The binder covered a largely helical surface on a UPF0033 domain-containing protein from a Myxococcales bacterium. The surface comprised a loop near the N-terminus, the faces of two helices and part of the C-terminal tail. The binder was an 84-residue minibinder that met it mainly through helices 3 and 4.

Target sequence: MDLRGEICPLTFVQIKLWLEEAPIGSTLEVLLDHEPATRQIPRSLSLFGQRFDGIEEIETGLWRLELTKVTPDPTELVP

Starting binder: HKSSKLFSERFFKIVEDYINQIKNPEVKRIVKEFVEEVKRDPGEKHEIALKYARKLQEMAKNGQMSEEDSDIVAIIFALILTAR

Here is the predicted structure of the unmutated complex.
């Protein structure tokens, strides 16, 4: 998923749409070029109960983030 | 009723508490509009979220969003989208 040029919350909305359709156990690679997203997305994945697998700066100002869907539809995550 | 039980009064109280932490008044106003539109039409929450996320992205690119406000906005969007 290429999210270069995107800024949260729009980056996050697109990841959430993928999470709703993906089977449990699916992994996603996300390309990011906005530095605050490297902190905002892992925090949001925690709120969703999904696994943040890691992030790597592959070039200056370019990050590759990996995540795995590990929980079903988060309607079961009631505050 | 069953499909909307996650959008309880308590849930929106939590969301409102996050909205109150937003410092920039224009950002706060846009996020309030987002939440109100979702309340009126919960079945369209993804389309509503895309619309408001684009508005907020334009503000952020124009330097109108602090990192702190951006963090709060991300939490609010996560809560709204997770509830469905």
């Amino acid at each position: 998923m290429d999210l270069r040029g995107e800024i949260c919350p729009l980056t996050f909305v697109q990841i959430k749409l993928w999470l709703e359709e993906a089977p449990i156990g699916s992994t996603l690679e996300v390309l990011l070029d906005h530095e605050p997203a490297t902190r905002q997305i892992p925090r949001s994945l925690s709120l969703f109960g999904q696994r943040f697998d890691g992030i790597e700066e592959i070039e200056t100002g370019l990050w590759r983030l990996e995540l795995t869907k590990v929980t079903p539809d988060p309607t079961e995550l009631v505050p | 009723h069953k499909s909307s039980k996650l959008f309880s009064e308590r849930f929106f109280k939590i969301v409102e508490d996050y909205i109150n932490q937003i410092k920039n008044p224009e950002v706060k106003r846009i996020v309030k509009e987002f939440v109100e539109e979702v309340k009126r039409d919960p079945g369209e929450k993804h389309e509503i979220a895309l619309k408001y996320a684009r508005k907020l992205q334009e503000m952020a690119k124009n330097g109108q969003m602090s990192e702190e406000d951006s963090d709060i906005v991300a939490i609010i969007f996560a809560l709204i989208l997770t509830a469905r």

Nothing here was measured: every structure and outcome is a prediction. Each step was compared with the parent, the best design up to that point, and all mutations were in the binder.

## Step 1: A60R and A78I

With A60R in helix 3 and A78I in helix 4, the design ranked worse, and the parent was kept. A60 had rested against the target's I7, and A78 against its F12 and F48. The variant could not be placed reliably, so its contacts are unknown. Either larger side chain may have crowded a spot that alanine fitted.

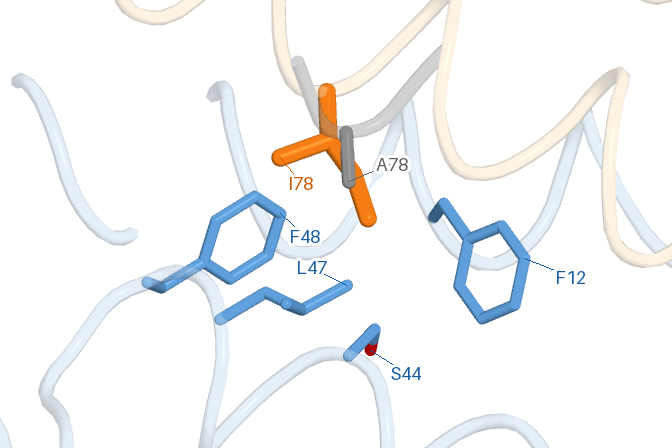
A78I is shown with target residues F12, S44, L47 and F48, with the old side chain in gray, the new one in orange and the target's residues in blue. The close-ups each come from a single predicted structure, whose polar contacts are dashed; the text counts only contacts that most of the models share.

## Step 2: L56F and A78V

L56F in helix 3, together with A78V, came out ahead in the prediction and became the parent. V78 kept the target's F12 and exchanged F48 for S44 and L47, while F56 only grazed P9, which leucine had lain against. Valine plausibly filled a mostly hydrophobic hollow with little added bulk, though neither mutation was tested alone.

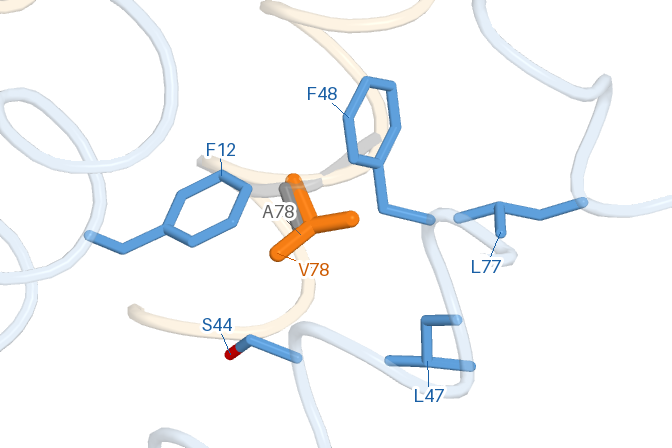
A78V is shown among target residues F12, S44, L47, F48 and L77.

## Step 3: H46D

H46D, in helix 3, was far superior by the score and was carried forward. Histidine had touched the target's L17 and E20 and hydrogen-bonded to E20. Aspartate kept L17, gave up the bond and put a negative charge near that glutamate. These contacts do not explain the gain.

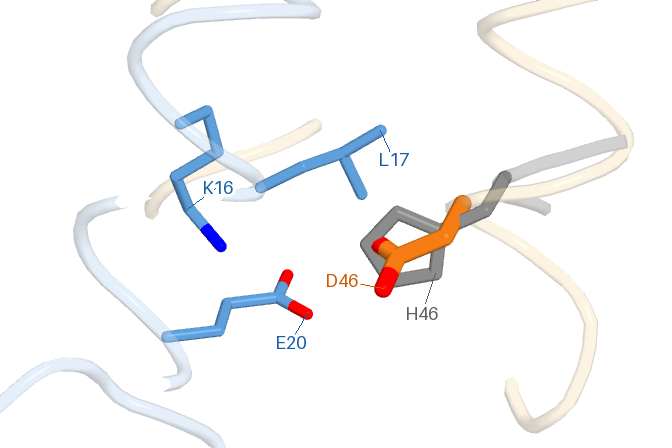
H46D is shown with target residues K16, L17 and E20.

## Step 4: K45R and S70Q

The pair K45R (helix 3) and S70Q (helix 4) ranked better, and both were retained. S70 had only brushed the target's Q40 in the parent. The longer glutamine lay against I7 and hydrogen-bonded to Q40 and the backbone of C8, linking the target's loop to a helix. R45 just reached P74, whereas lysine had made no lasting contact. Q70 therefore seemed the likelier contributor, although it was not isolated.

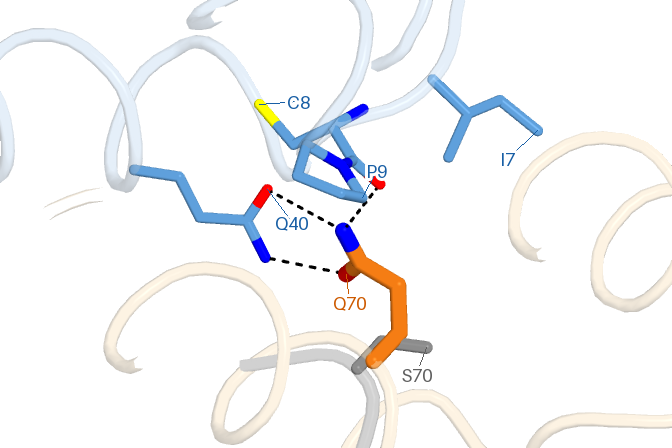
S70Q is shown with target residues I7, C8, P9 and Q40.

## Step 5: R45N and L81R

Combining R45N with L81R in helix 4 left the design far behind in the prediction, and both were dropped. No dependable placement emerged. R45 had only skimmed the target's P74, but L81 had nestled against F12, V13 and K16, with a backbone hydrogen bond to K16. A positive charge probably suited neither the hydrophobic residues nor the lysine.

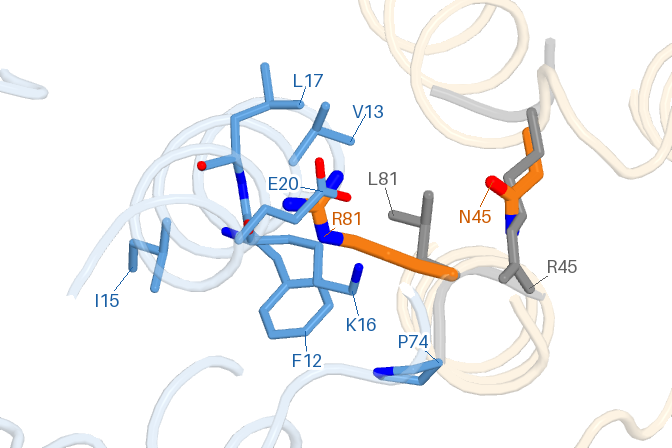
L81R and R45N are laid onto the earlier design's pose, with target residues F12, V13, I15, K16, L17, E20 and P74.

## Step 6: H1Y and F77M

H1Y at the N-terminus and F77M in helix 4 ranked far worse, leaving the parent in place. H1 had touched the target's P79, and F77 had covered P9 and V13. The variant's position on the target was uncertain. Flexible methionine may have been a poor substitute for a rigid ring, but H1Y could also have contributed.

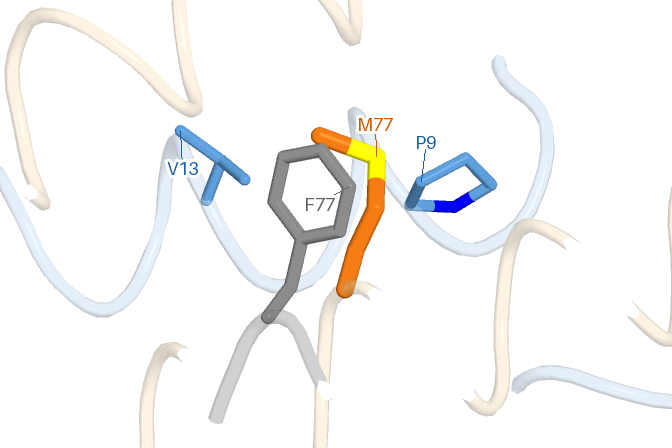
F77M is shown with target residues P9 and V13.

## Step 7: L50M and F56L

The helix 3 mutations L50M and F56L were inferior by the score and were not kept. Position 50 held on to the target's V13 but shifted from L17 to L10, and L56 regained fuller contact with P9. Farther away, the binder's Q70 lost its hydrogen bonds to C8 and Q40, which may have outweighed any local benefit.

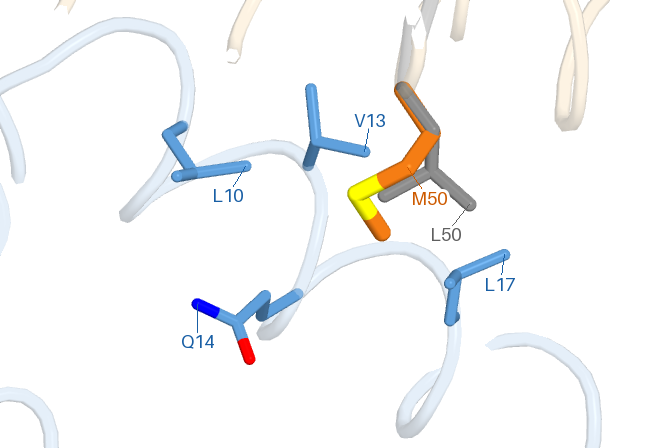
L50M is shown with target residues L10, V13, Q14 and L17.

## Step 8: D71Q and L81F

D71Q with L81F, both in helix 4, came out far behind and was discarded. D71 had formed a salt bridge with the target's R43 and a hydrogen bond to Q40; neutral glutamine made only a hydrogen bond to R43. F81 kept V13 and K16 and reached F48, but lost F12 and the backbone bond to K16. The binder's Q70 bonds also disappeared. New contacts from F56 to the target's P9 and from V78 to its F48 apparently did not offset the polar losses.

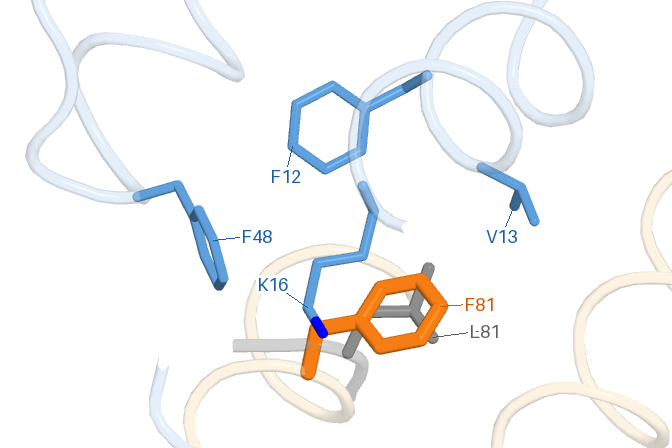
L81F is shown with target residues F12, V13, K16 and F48.

## Step 9: A74H

On its own, A74H in helix 4 ranked worse, so alanine stayed. It had lightly touched the target's C8, P9 and R43. Histidine pressed against C8, F12 and Q40 and hydrogen-bonded to S44. However, the binder's Q70 lost both hydrogen bonds, and Q57 gained contact with the target's I7 as A60 lost it. The ring seemed to make its contacts by disturbing its neighbours.

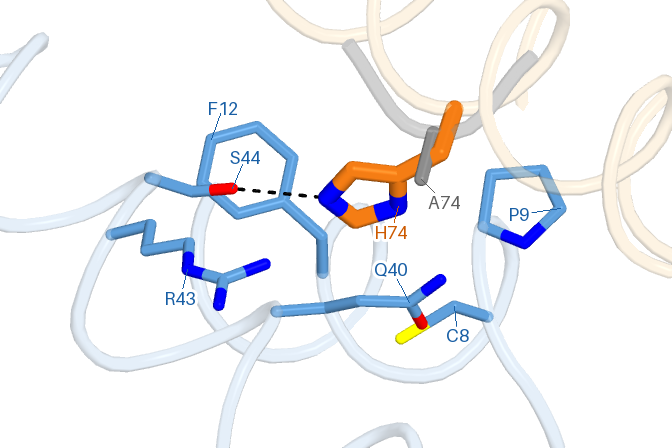
A74H is shown with target residues C8, P9, F12, Q40, R43 and S44.

## Step 10: N20A

N20A, in helix 1, came out about level with the parent and was not adopted. Neither side chain had a persistent contact with the target, consistent with the small effect. The binder's T82 lost contact with the target's F12 at no evident cost.

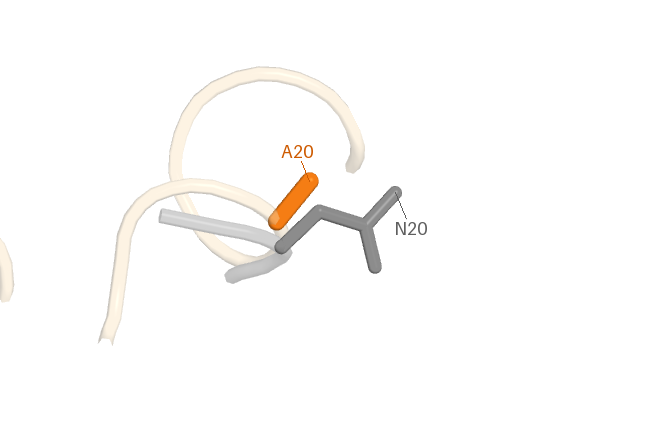
N20A is shown with no target residue close enough to be drawn.

## Step 11: R84I

Mutating the C-terminal residue, R84I, made the design inferior by the score, and the parent stood. Arginine had lain along the target's P74 and L77, whereas isoleucine only grazed P74. A branched side chain may have been unable to stretch across both. The binder's R45 also came near the target's like-charged K16.

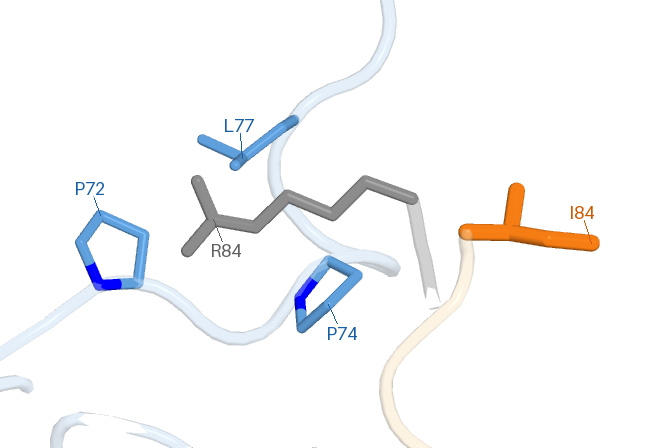
R84I is shown with target residues P72, P74 and L77.

## Step 12: D71E and R84N

D71E and R84N together ranked far worse and were set aside. E71 kept the salt bridge to the target's R43 and touched Q40, but no longer hydrogen-bonded to it. The binder's Q70 lost both its bonds, and T82 lost the target's F12. The short N84 made only faint contact with P74 and L77. Preserving the charge at 71 was not enough in this pair, perhaps because length mattered at both sites.

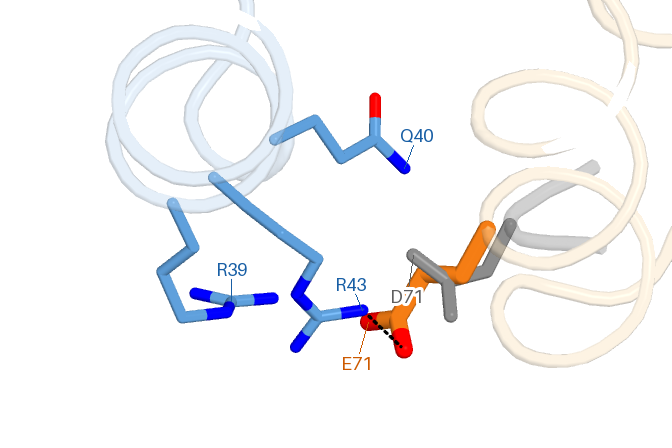
D71E is shown with target residues R39, Q40 and R43.

## Step 13: A49N

The single mutation A49N, in helix 3, fell far behind in the prediction and was rejected. Alanine had been in slight contact with the target's V13, and the variant had no trustworthy placement. A larger, polar group was probably hard to accommodate beside that hydrophobic residue.

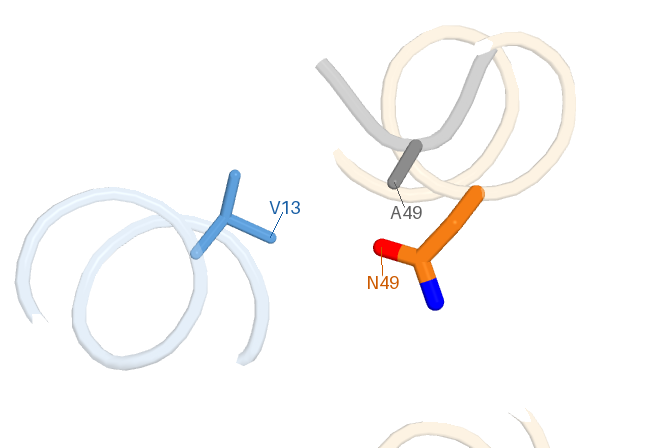
A49N is shown with target residue V13.

## Step 14: R45K and R84W

R45K with R84W was inferior by the score, and neither went forward. K45 lost arginine's light touch on the target's P74. Despite its size, W84 only skimmed P74 and missed L77, much as isoleucine had. The binder's A49 settled against the target's V13, while T82 left F12. Poorer coverage of the target's tail may have contributed.

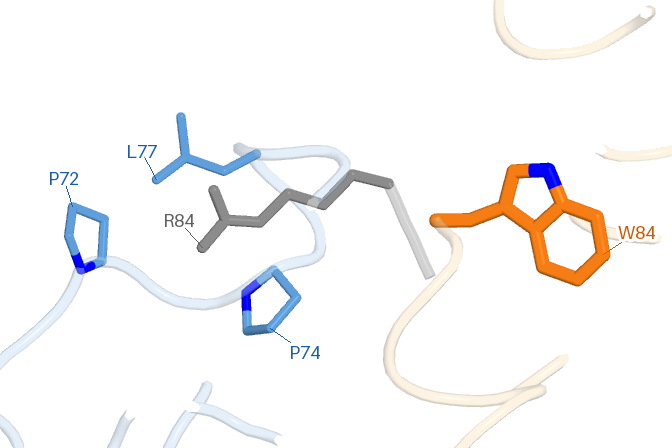
R84W is shown with target residues P72, P74 and L77.

## Step 15: K5A and R84Q

K5A, in the N-terminal loop, and R84Q came out ahead and formed the new parent. Position 5 had no regular target contact before or after. Q84 lay against the target's P74 and L77 as arginine had, suggesting that a long, flexible side chain could do this without a charge. The unchanged contacts do not account for the improvement or show which mutation produced it.

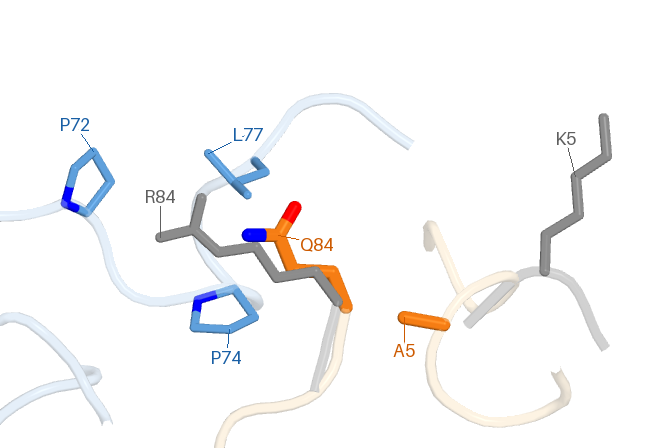
R84Q and K5A are shown with target residues P72, P74 and L77.

## Step 16: F56L and L81M

Pairing F56L with L81M ranked far worse, so both were left out. M81 reproduced leucine's contacts with the target's F12, V13 and K16, including the backbone bond. L56 sat against P9, and the binder's T82 gained K16. Yet Q70 lost the target's I7 and both hydrogen bonds. Those bonds had also vanished with F56L in step 7, hinting that F56 supported them indirectly.

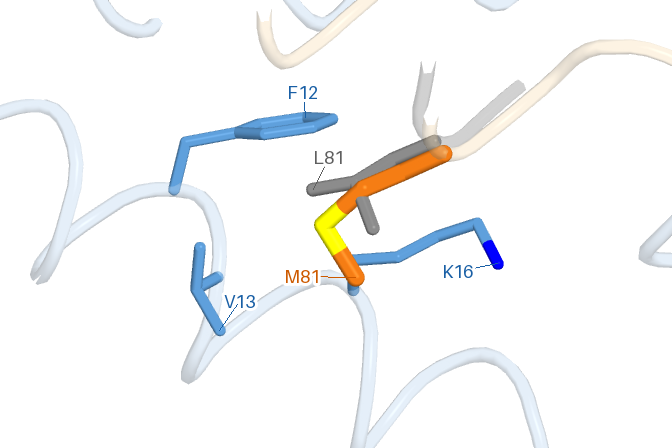
L81M is shown with target residues F12, V13 and K16.

## Step 17: F11Q and T82A

F11Q (helix 1) and T82A (helix 4) were roughly equal to the parent by the score, and the parent remained. Position 11 made no sustained target contact in either form. A82 kept the target's F48 but lost F12, and the binder's L81 lost F12, V13 and its backbone bond to K16. A new salt bridge from the binder's D46 to K16 may have compensated.

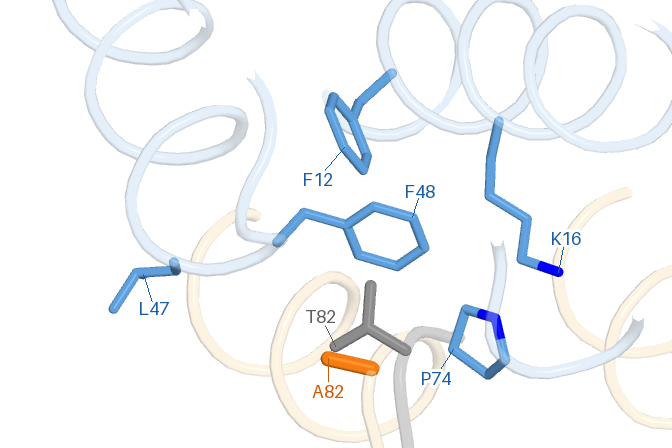
T82A is shown with target residues F12, K16, L47, F48 and P74.

## The resulting design

The best design came from step 15 and carried K5A, K45R, H46D, L56F, S70Q, A78V and R84Q. It ranked far better than the start, and its interface was predicted with confidence.

Final binder: HKSSALFSERFFKIVEDYINQIKNPEVKRIVKEFVEEVKRDPGERDEIALKYARKFQEMAKNGQMSEEDQDIVAIIFVLILTAQ

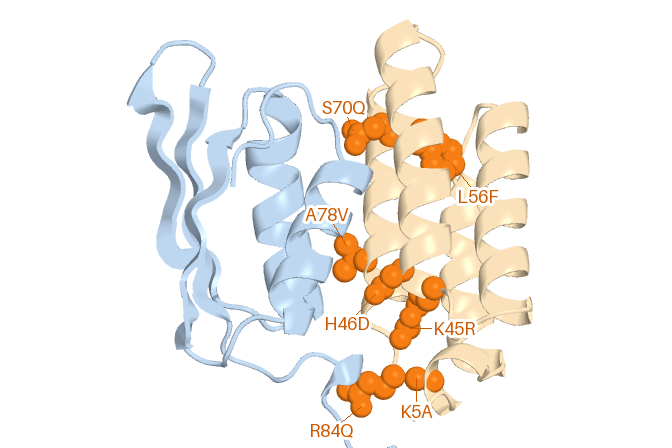
The whole final complex is shown with the target in pale blue, the binder in pale orange and the side chains that differ from the start as orange spheres.

## What the target wants

The predictions favored hydrophobic cover over the target's P9, L10, F12, V13 and L47, supplied by the binder's L50, A53, V73, F77, V78 and L81. Beside this patch they favored a polar network. The binder's Q70 bonded to the target's C8 backbone and Q40, D71 to Q40 and R43, and E67 to R39, while Q57 and K61 held the loop backbone at I7 and G5. Every variant seen to lose Q70's bonds ranked worse.

At the binder's edges, the predictions preferred aspartate to histidine at 46, for unclear reasons, and the long, flexible glutamine or arginine at 84. They argued against larger polar side chains at 49 and 74, and against isoleucine or tryptophan at 84. Replacing F56, A60, D71, F77 or L81 also looked unfavorable, though that evidence came only from paired mutations.